Interviewer: What is the target, and where does the binder sit on it?

Designer: The target is the glycine cleavage system H protein. A 64-residue helical minibinder lies against a patch of its strands and loops, with a little helix at the edge. Every structure and effect here comes from a computed prediction of the interface, and none is confirmed by experiment.

Interviewer: The target sequence is MQSRHPQPRNRRAARSSTIRQERRKSTQVSDTPSELKYTKTHEWARLDDGTVVVGISDYAQDALGDVVFVELPVVGDDVKEGEEVAVVESVKAASDIYSPISGSISQVNELLDEQPELLNSDPYGEGWIFTISPTDSDDYEELLDSNGYDEFCSSEEHEN

The starting binder is MSEDERIILRLFELAERLRDREEKENVLKIIIRNSVLWMKRGGRRGERRGRYYLELAREILARV

How do the two meet?

Designer: The target offers hydrophobic V68, F69 and V91 among acidic D66, E71 and E89. On the binder's second helix, K29 and K40 form salt bridges with D66 and E71 respectively, V36 and L37 rest against F69, and R33 hydrogen-bonds to the backbone of V68 and D113. On its third helix, R58 pairs with E89 and lies along target residues S90 to A93, while L61 touches V91. This is our first working design, and a variant replaces it only by ranking higher.

Interviewer: Does the L37V+K40R variant retain less affinity for the target than the starting design?

Designer: No, it is predicted to hold more, and it becomes the working design. Binder R40 keeps the lysine's contact with target F69 and its salt bridge to E71, and adds a bridge to E89. V37 lacks the leucine's steady contact with F69, but binder R41 now meets that ring. Arginine's broad charged group may help by spanning two glutamates, though the mutations' effects cannot be separated.

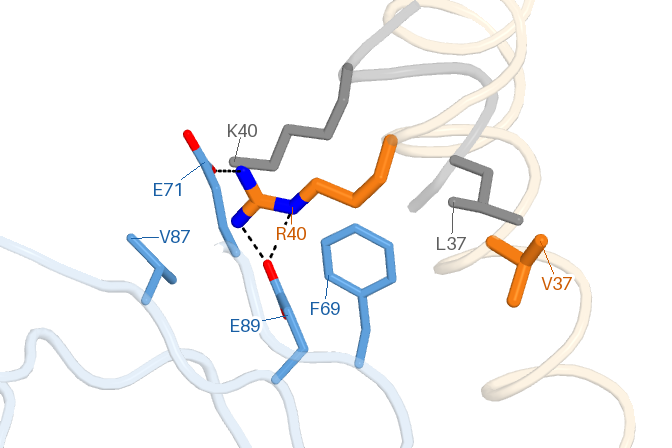
Binder mutations L37V+K40R near target F69, E71 and E89, with old side chains gray, new ones orange and target residues blue. Only one of the repeated predictions is pictured each time, with dashes for its possible hydrogen bonds; the text follows the consensus of the predictions, so the two can differ.

Interviewer: Where does K29R+R33V stand relative to the working design?

Designer: Behind it in predicted binding, so neither mutation stays. Binder R29 still touches target V91 and gains a salt bridge with D66, while V33 rests against V68 as the arginine does in the working design. Elsewhere, binder R58 loses a hydrogen bond to the V91 backbone. That loss may matter, since the contacts at the mutated positions do not explain the decline.

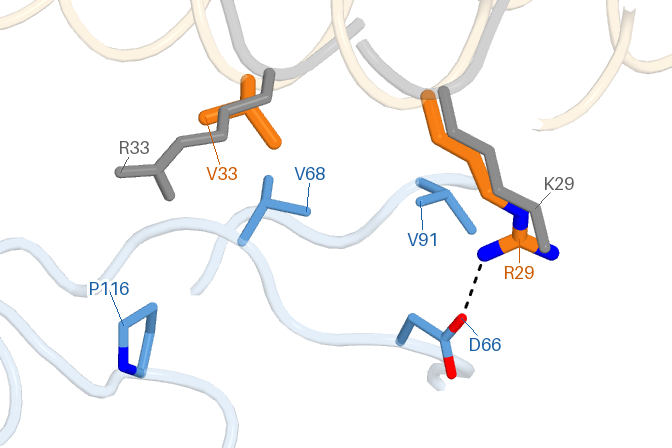
Binder mutations K29R+R33V with target D66, V68, V91 and P116.

Interviewer: Is binding lost with I32W?

Designer: Yes, predicted binding declines sharply. Binder I32 sits against target V91, and with tryptophan there the binder cannot be placed reliably. The likely reason is that the large, rigid double ring does not fit the available space.

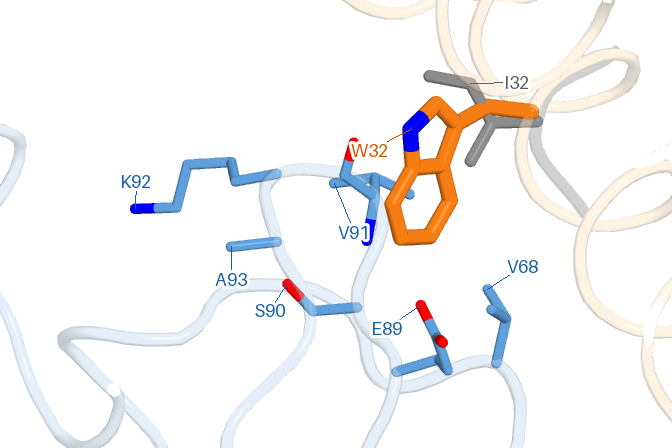
Binder mutation I32W overlaid near target V68 and E89 through A93.

Interviewer: Is the L61Y variant a poorer binder than the working design?

Designer: No, it is a better binder in the prediction, and Y61 is carried forward. In the working design, L61 has no consistent target contact, whereas the longer tyrosine reaches target V91. Binder K29 also gains contact with D66, although R58 loses its hydrogen bond to the V91 backbone. Covering the hydrophobic valine with an aromatic ring plausibly accounts for the gain.

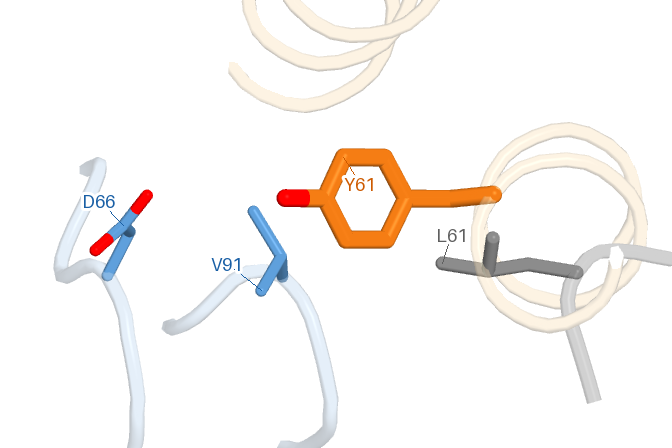
Binder mutation L61Y beside target D66 and V91.

Interviewer: Does V37F retain less affinity than the working design?

Designer: No, it is expected to retain about the same, so V37 stays. In the current model the binder's valine already touches target F69, and phenylalanine does likewise. The larger ring finds no new partner, which may be why it adds nothing.

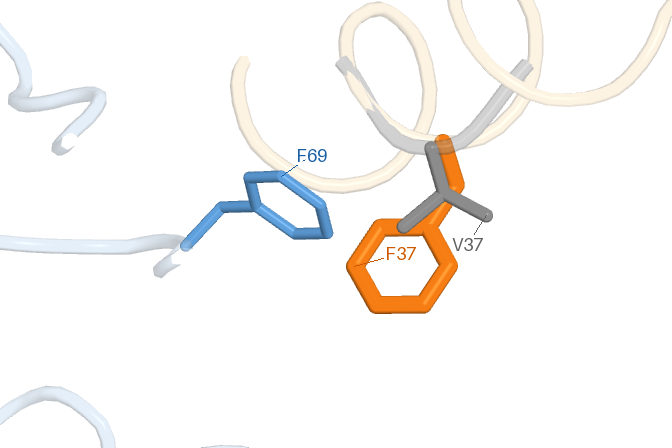
Binder mutation V37F beside target F69.

Interviewer: Where does R40Q stand in terms of binding the target?

Designer: About level with the working design, as computed, so R40 remains. The binder's arginine touches target F69 and V87 and forms salt bridges with E71 and E89. Glutamine keeps the F69 contact and hydrogen-bonds to E71, while binder I32 picks up V68. A neutral polar side chain therefore seems able to stand in for the charged one.

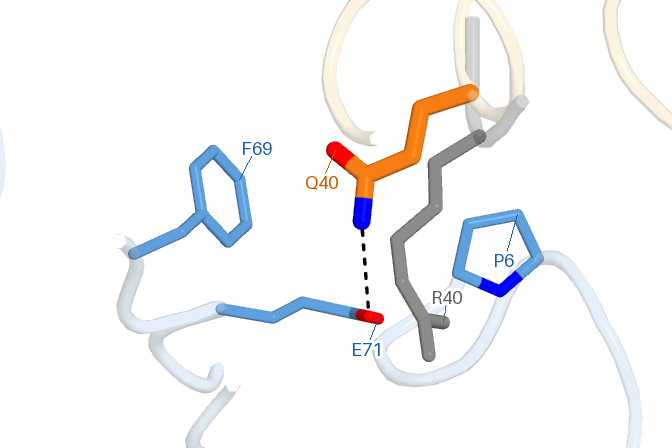
Binder mutation R40Q overlaid near target P6, F69 and E71.

Interviewer: Is binding lost with R40H+R58F?

Designer: Yes, modelled binding falls steeply. The binder takes a different position, and neither new residue holds a target contact. Gone are R40's salt bridges, along with R58's bridge to target E89 and its hydrogen bonds to the S90 and A93 backbone. Since position 40 tolerates glutamine, R58F is the stronger suspect, but this pair cannot settle that.

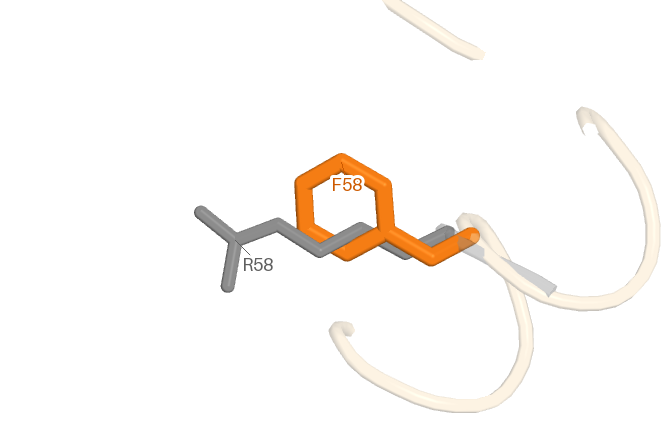
An overlay of the old and new binder side chains for R58F.

Interviewer: Is R41S+Y61Q a poorer binder than the working design?

Designer: Yes, it is predicted to be far poorer, with no dependable placement on the target. In the working design, R41 only grazes target F69 and D113, while Y61 covers V91. Swapping that ring for a polar glutamine may be the larger cost, though removing a positive charge near an acidic surface could contribute.

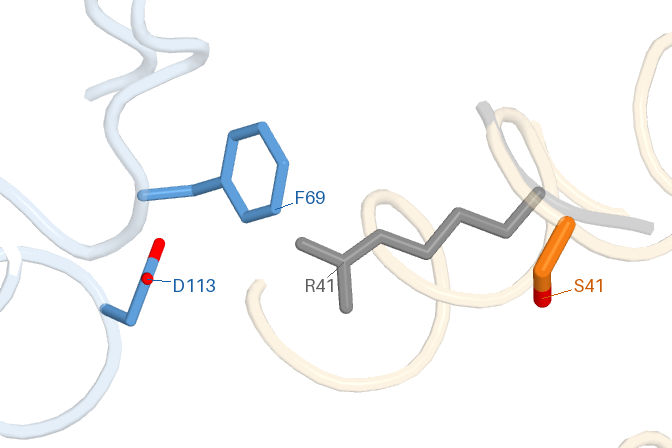
Binder mutation R41S overlaid near target F69 and D113.

Interviewer: Does I32Q+R40K retain less affinity?

Designer: Yes, its predicted affinity is much lower, and the arrangement of the complex becomes uncertain. Binder I32 otherwise touches target V91, and R40 bridges E71 and E89. The starting design docks with lysine at 40, so I suspect the polar glutamine at 32, which is a poor match for a hydrophobic partner.

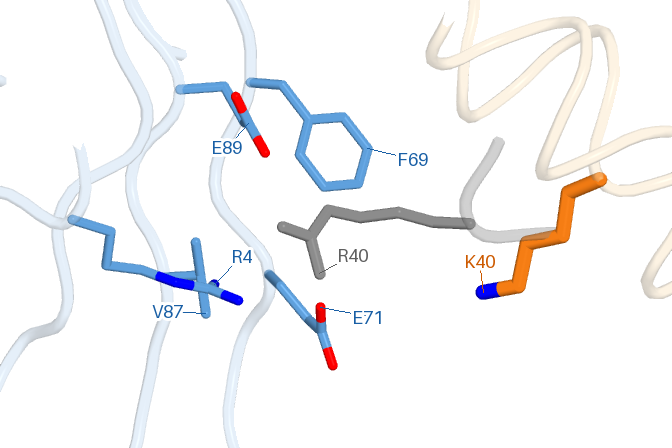
Binder mutation R40K overlaid near target F69, E71, V87 and E89.

Interviewer: Where does R58M stand relative to the working design?

Designer: Far behind in predicted binding, with no reliable docking, and this time position 58 is isolated. The binder's arginine pairs with target E89, hydrogen-bonds to the backbone of S90 and A93, and lies against V91, K92 and A93. Methionine is long and flexible but supplies neither the charge nor the hydrogen-bond donors, which suggests that those polar interactions anchor the binder.

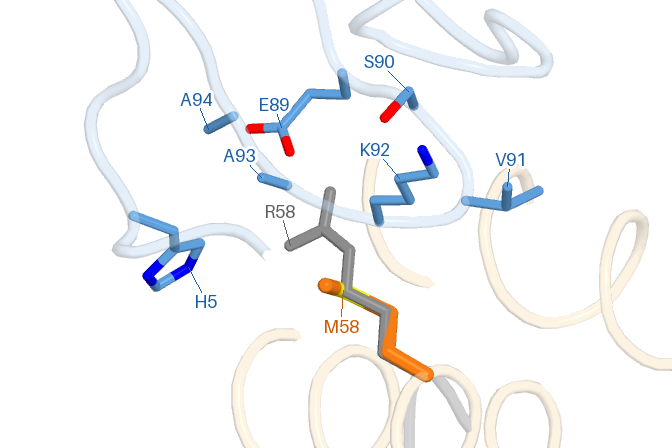
Binder mutation R58M overlaid near target E89 through A94.

Interviewer: Is binding lost with R33Y+Y61M?

Designer: Yes, computed binding drops a long way. Binder R33 hydrogen-bonds to the backbone of target V68 and D113, whereas Y33 merely brushes V68. M61 still touches V91, as the tyrosine does. The missing hydrogen bonds are the most visible explanation, but methionine could also be a weaker cover for V91.

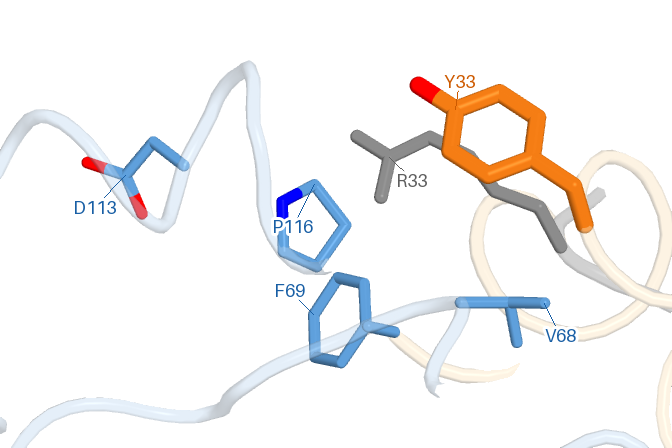
Binder mutation R33Y with target V68, F69, D113 and P116.

Interviewer: Is the R58I variant a poorer binder?

Designer: Yes, a much poorer one by prediction. The binder sits differently, and I58 makes no lasting contact with the target. A short, branched hydrocarbon cannot reproduce arginine's bonds to target E89, S90 and A93, which fits the methionine result.

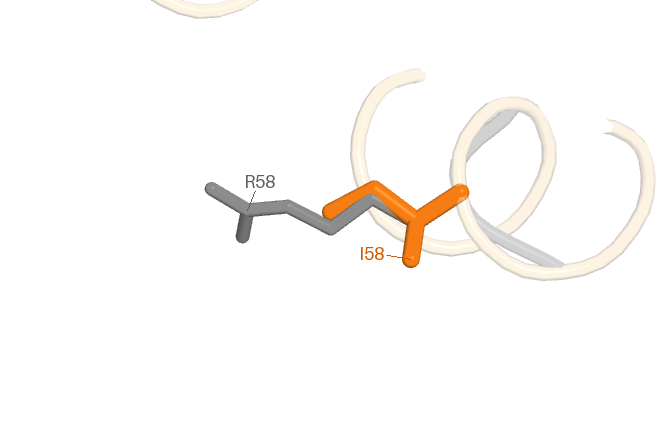
An overlay of the old and new binder side chains for R58I.

Interviewer: Does R40A+R58V retain less affinity than the working design?

Designer: Yes, it is expected to retain far less. The binder again shifts, and neither small side chain keeps hold of the target, so both arginines' salt bridges, to target E71 and E89, disappear. Given the single mutations at 58, losing that arginine could be enough, and the cost of A40 remains unknown.

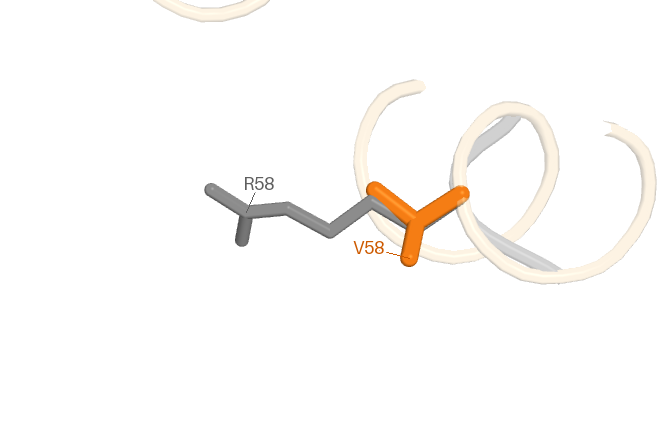
An overlay of the old and new binder side chains for R58V.

Interviewer: Where does I32R+R33L stand?

Designer: Far behind the working design in the prediction, which yields no trustworthy complex. Binder position 32 now carries a charge where isoleucine meets target V91, and leucine at 33 cannot make arginine's hydrogen bonds to the V68 and D113 backbone. Either change could be responsible, or both.

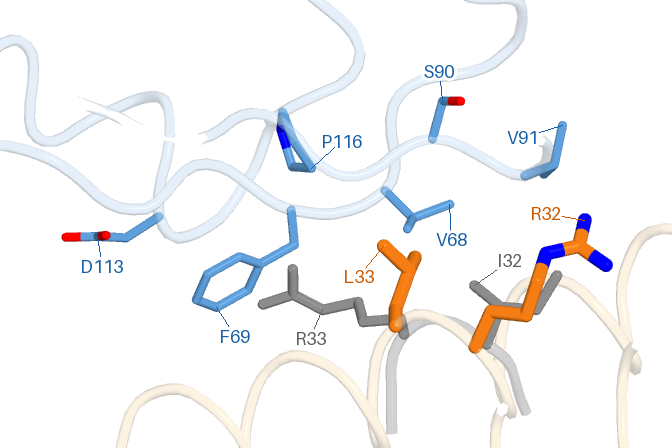
Binder mutations I32R+R33L overlaid near target V68, F69, V91 and D113.

Interviewer: Is binding lost with I32M+R40K?

Designer: No, predicted binding is gained, and both mutations enter the working design. Binder M32 keeps the contact with target V91 and also reaches V68. K40 holds on to F69 and the E71 salt bridge but gives up V87 and E89. This variant differs from I32Q+R40K only at 32, so methionine is clearly favored over glutamine. Its advantage over isoleucine is an inference: a flexible hydrophobic chain may fit across both valines.

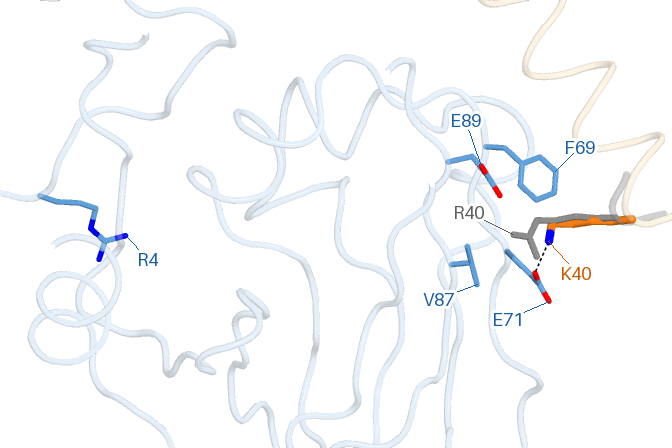
Binder mutation R40K with target F69, E71, V87 and E89.

Interviewer: Is K29R+L54K a poorer binder than that design?

Designer: Yes, it is modelled as far poorer, and its position on the target is unresolved. In the working design, K29 pairs with target D66 and touches V68 and V91, while L54 only skims E89. Arginine may fit less well at 29, or lysine at 54 may disturb the binder near R58. Both variants containing K29R fall behind, but neither isolates it.

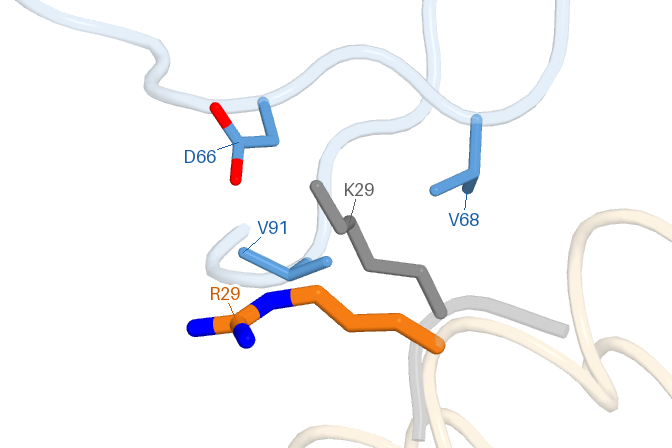
Binder mutation K29R with target D66, V68 and V91.

Interviewer: Does V36M+K40R retain less affinity than the working design?

Designer: Yes, much less is predicted. Binder M36 touches target F69 and E89 just as valine does, and R40 keeps lysine's F69 contact and E71 salt bridge, so the contacts do not explain the drop. Because earlier working designs accommodate R40, the extra bulk at 36 is the likelier cause.

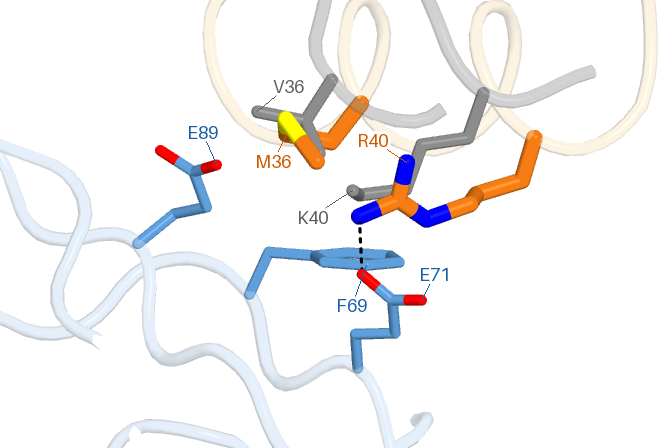
Binder mutations V36M+K40R with target F69, E71 and E89.

Interviewer: Which design is best overall?

Designer: The one carrying I32M+L37V+L61Y relative to the start, with position 40 back at lysine. Its predicted binding is far better than the starting design's, and its interface is modelled with confidence. Its sequence is MSEDERIILRLFELAERLRDREEKENVLKIIMRNSVVWMKRGGRRGERRGRYYLELAREIYARV

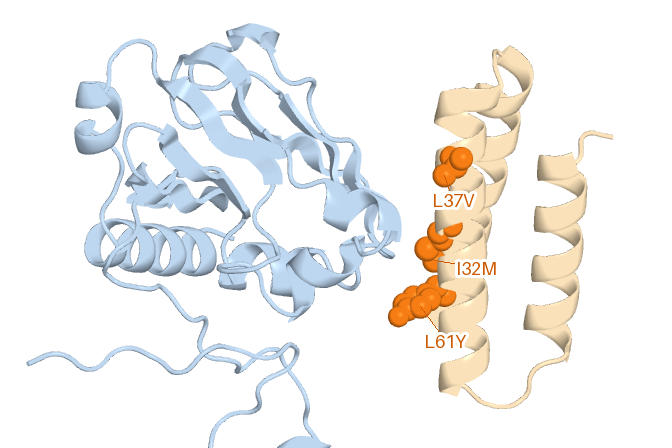
The whole final complex, with the target pale blue, the binder pale orange and side chains that differ from the start as orange spheres.

Interviewer: What does this target want from a binder?

Designer: The predictions most clearly favor arginine at binder position 58, pairing with target E89 and hydrogen-bonding to the S90 and A93 backbone. They also favor hydrophobic cover for the target's valines, with methionine at 32 across V68 and V91 and tyrosine at 61 against V91. On the weaker evidence of paired mutations, they favor keeping the binder's R33 for the backbone of V68 and D113, K29 for D66, and a compact valine at 36 against F69 and E89.

There is more freedom at binder positions 37 and 40, beside target F69. Valine and phenylalanine fare alike at 37, and lysine, arginine or glutamine at 40 can each engage target E71. The predictions argue against hydrophobic replacements for R58 and against tryptophan at 32. Less directly, they also disfavor polar or charged side chains at 32 and glutamine at 61.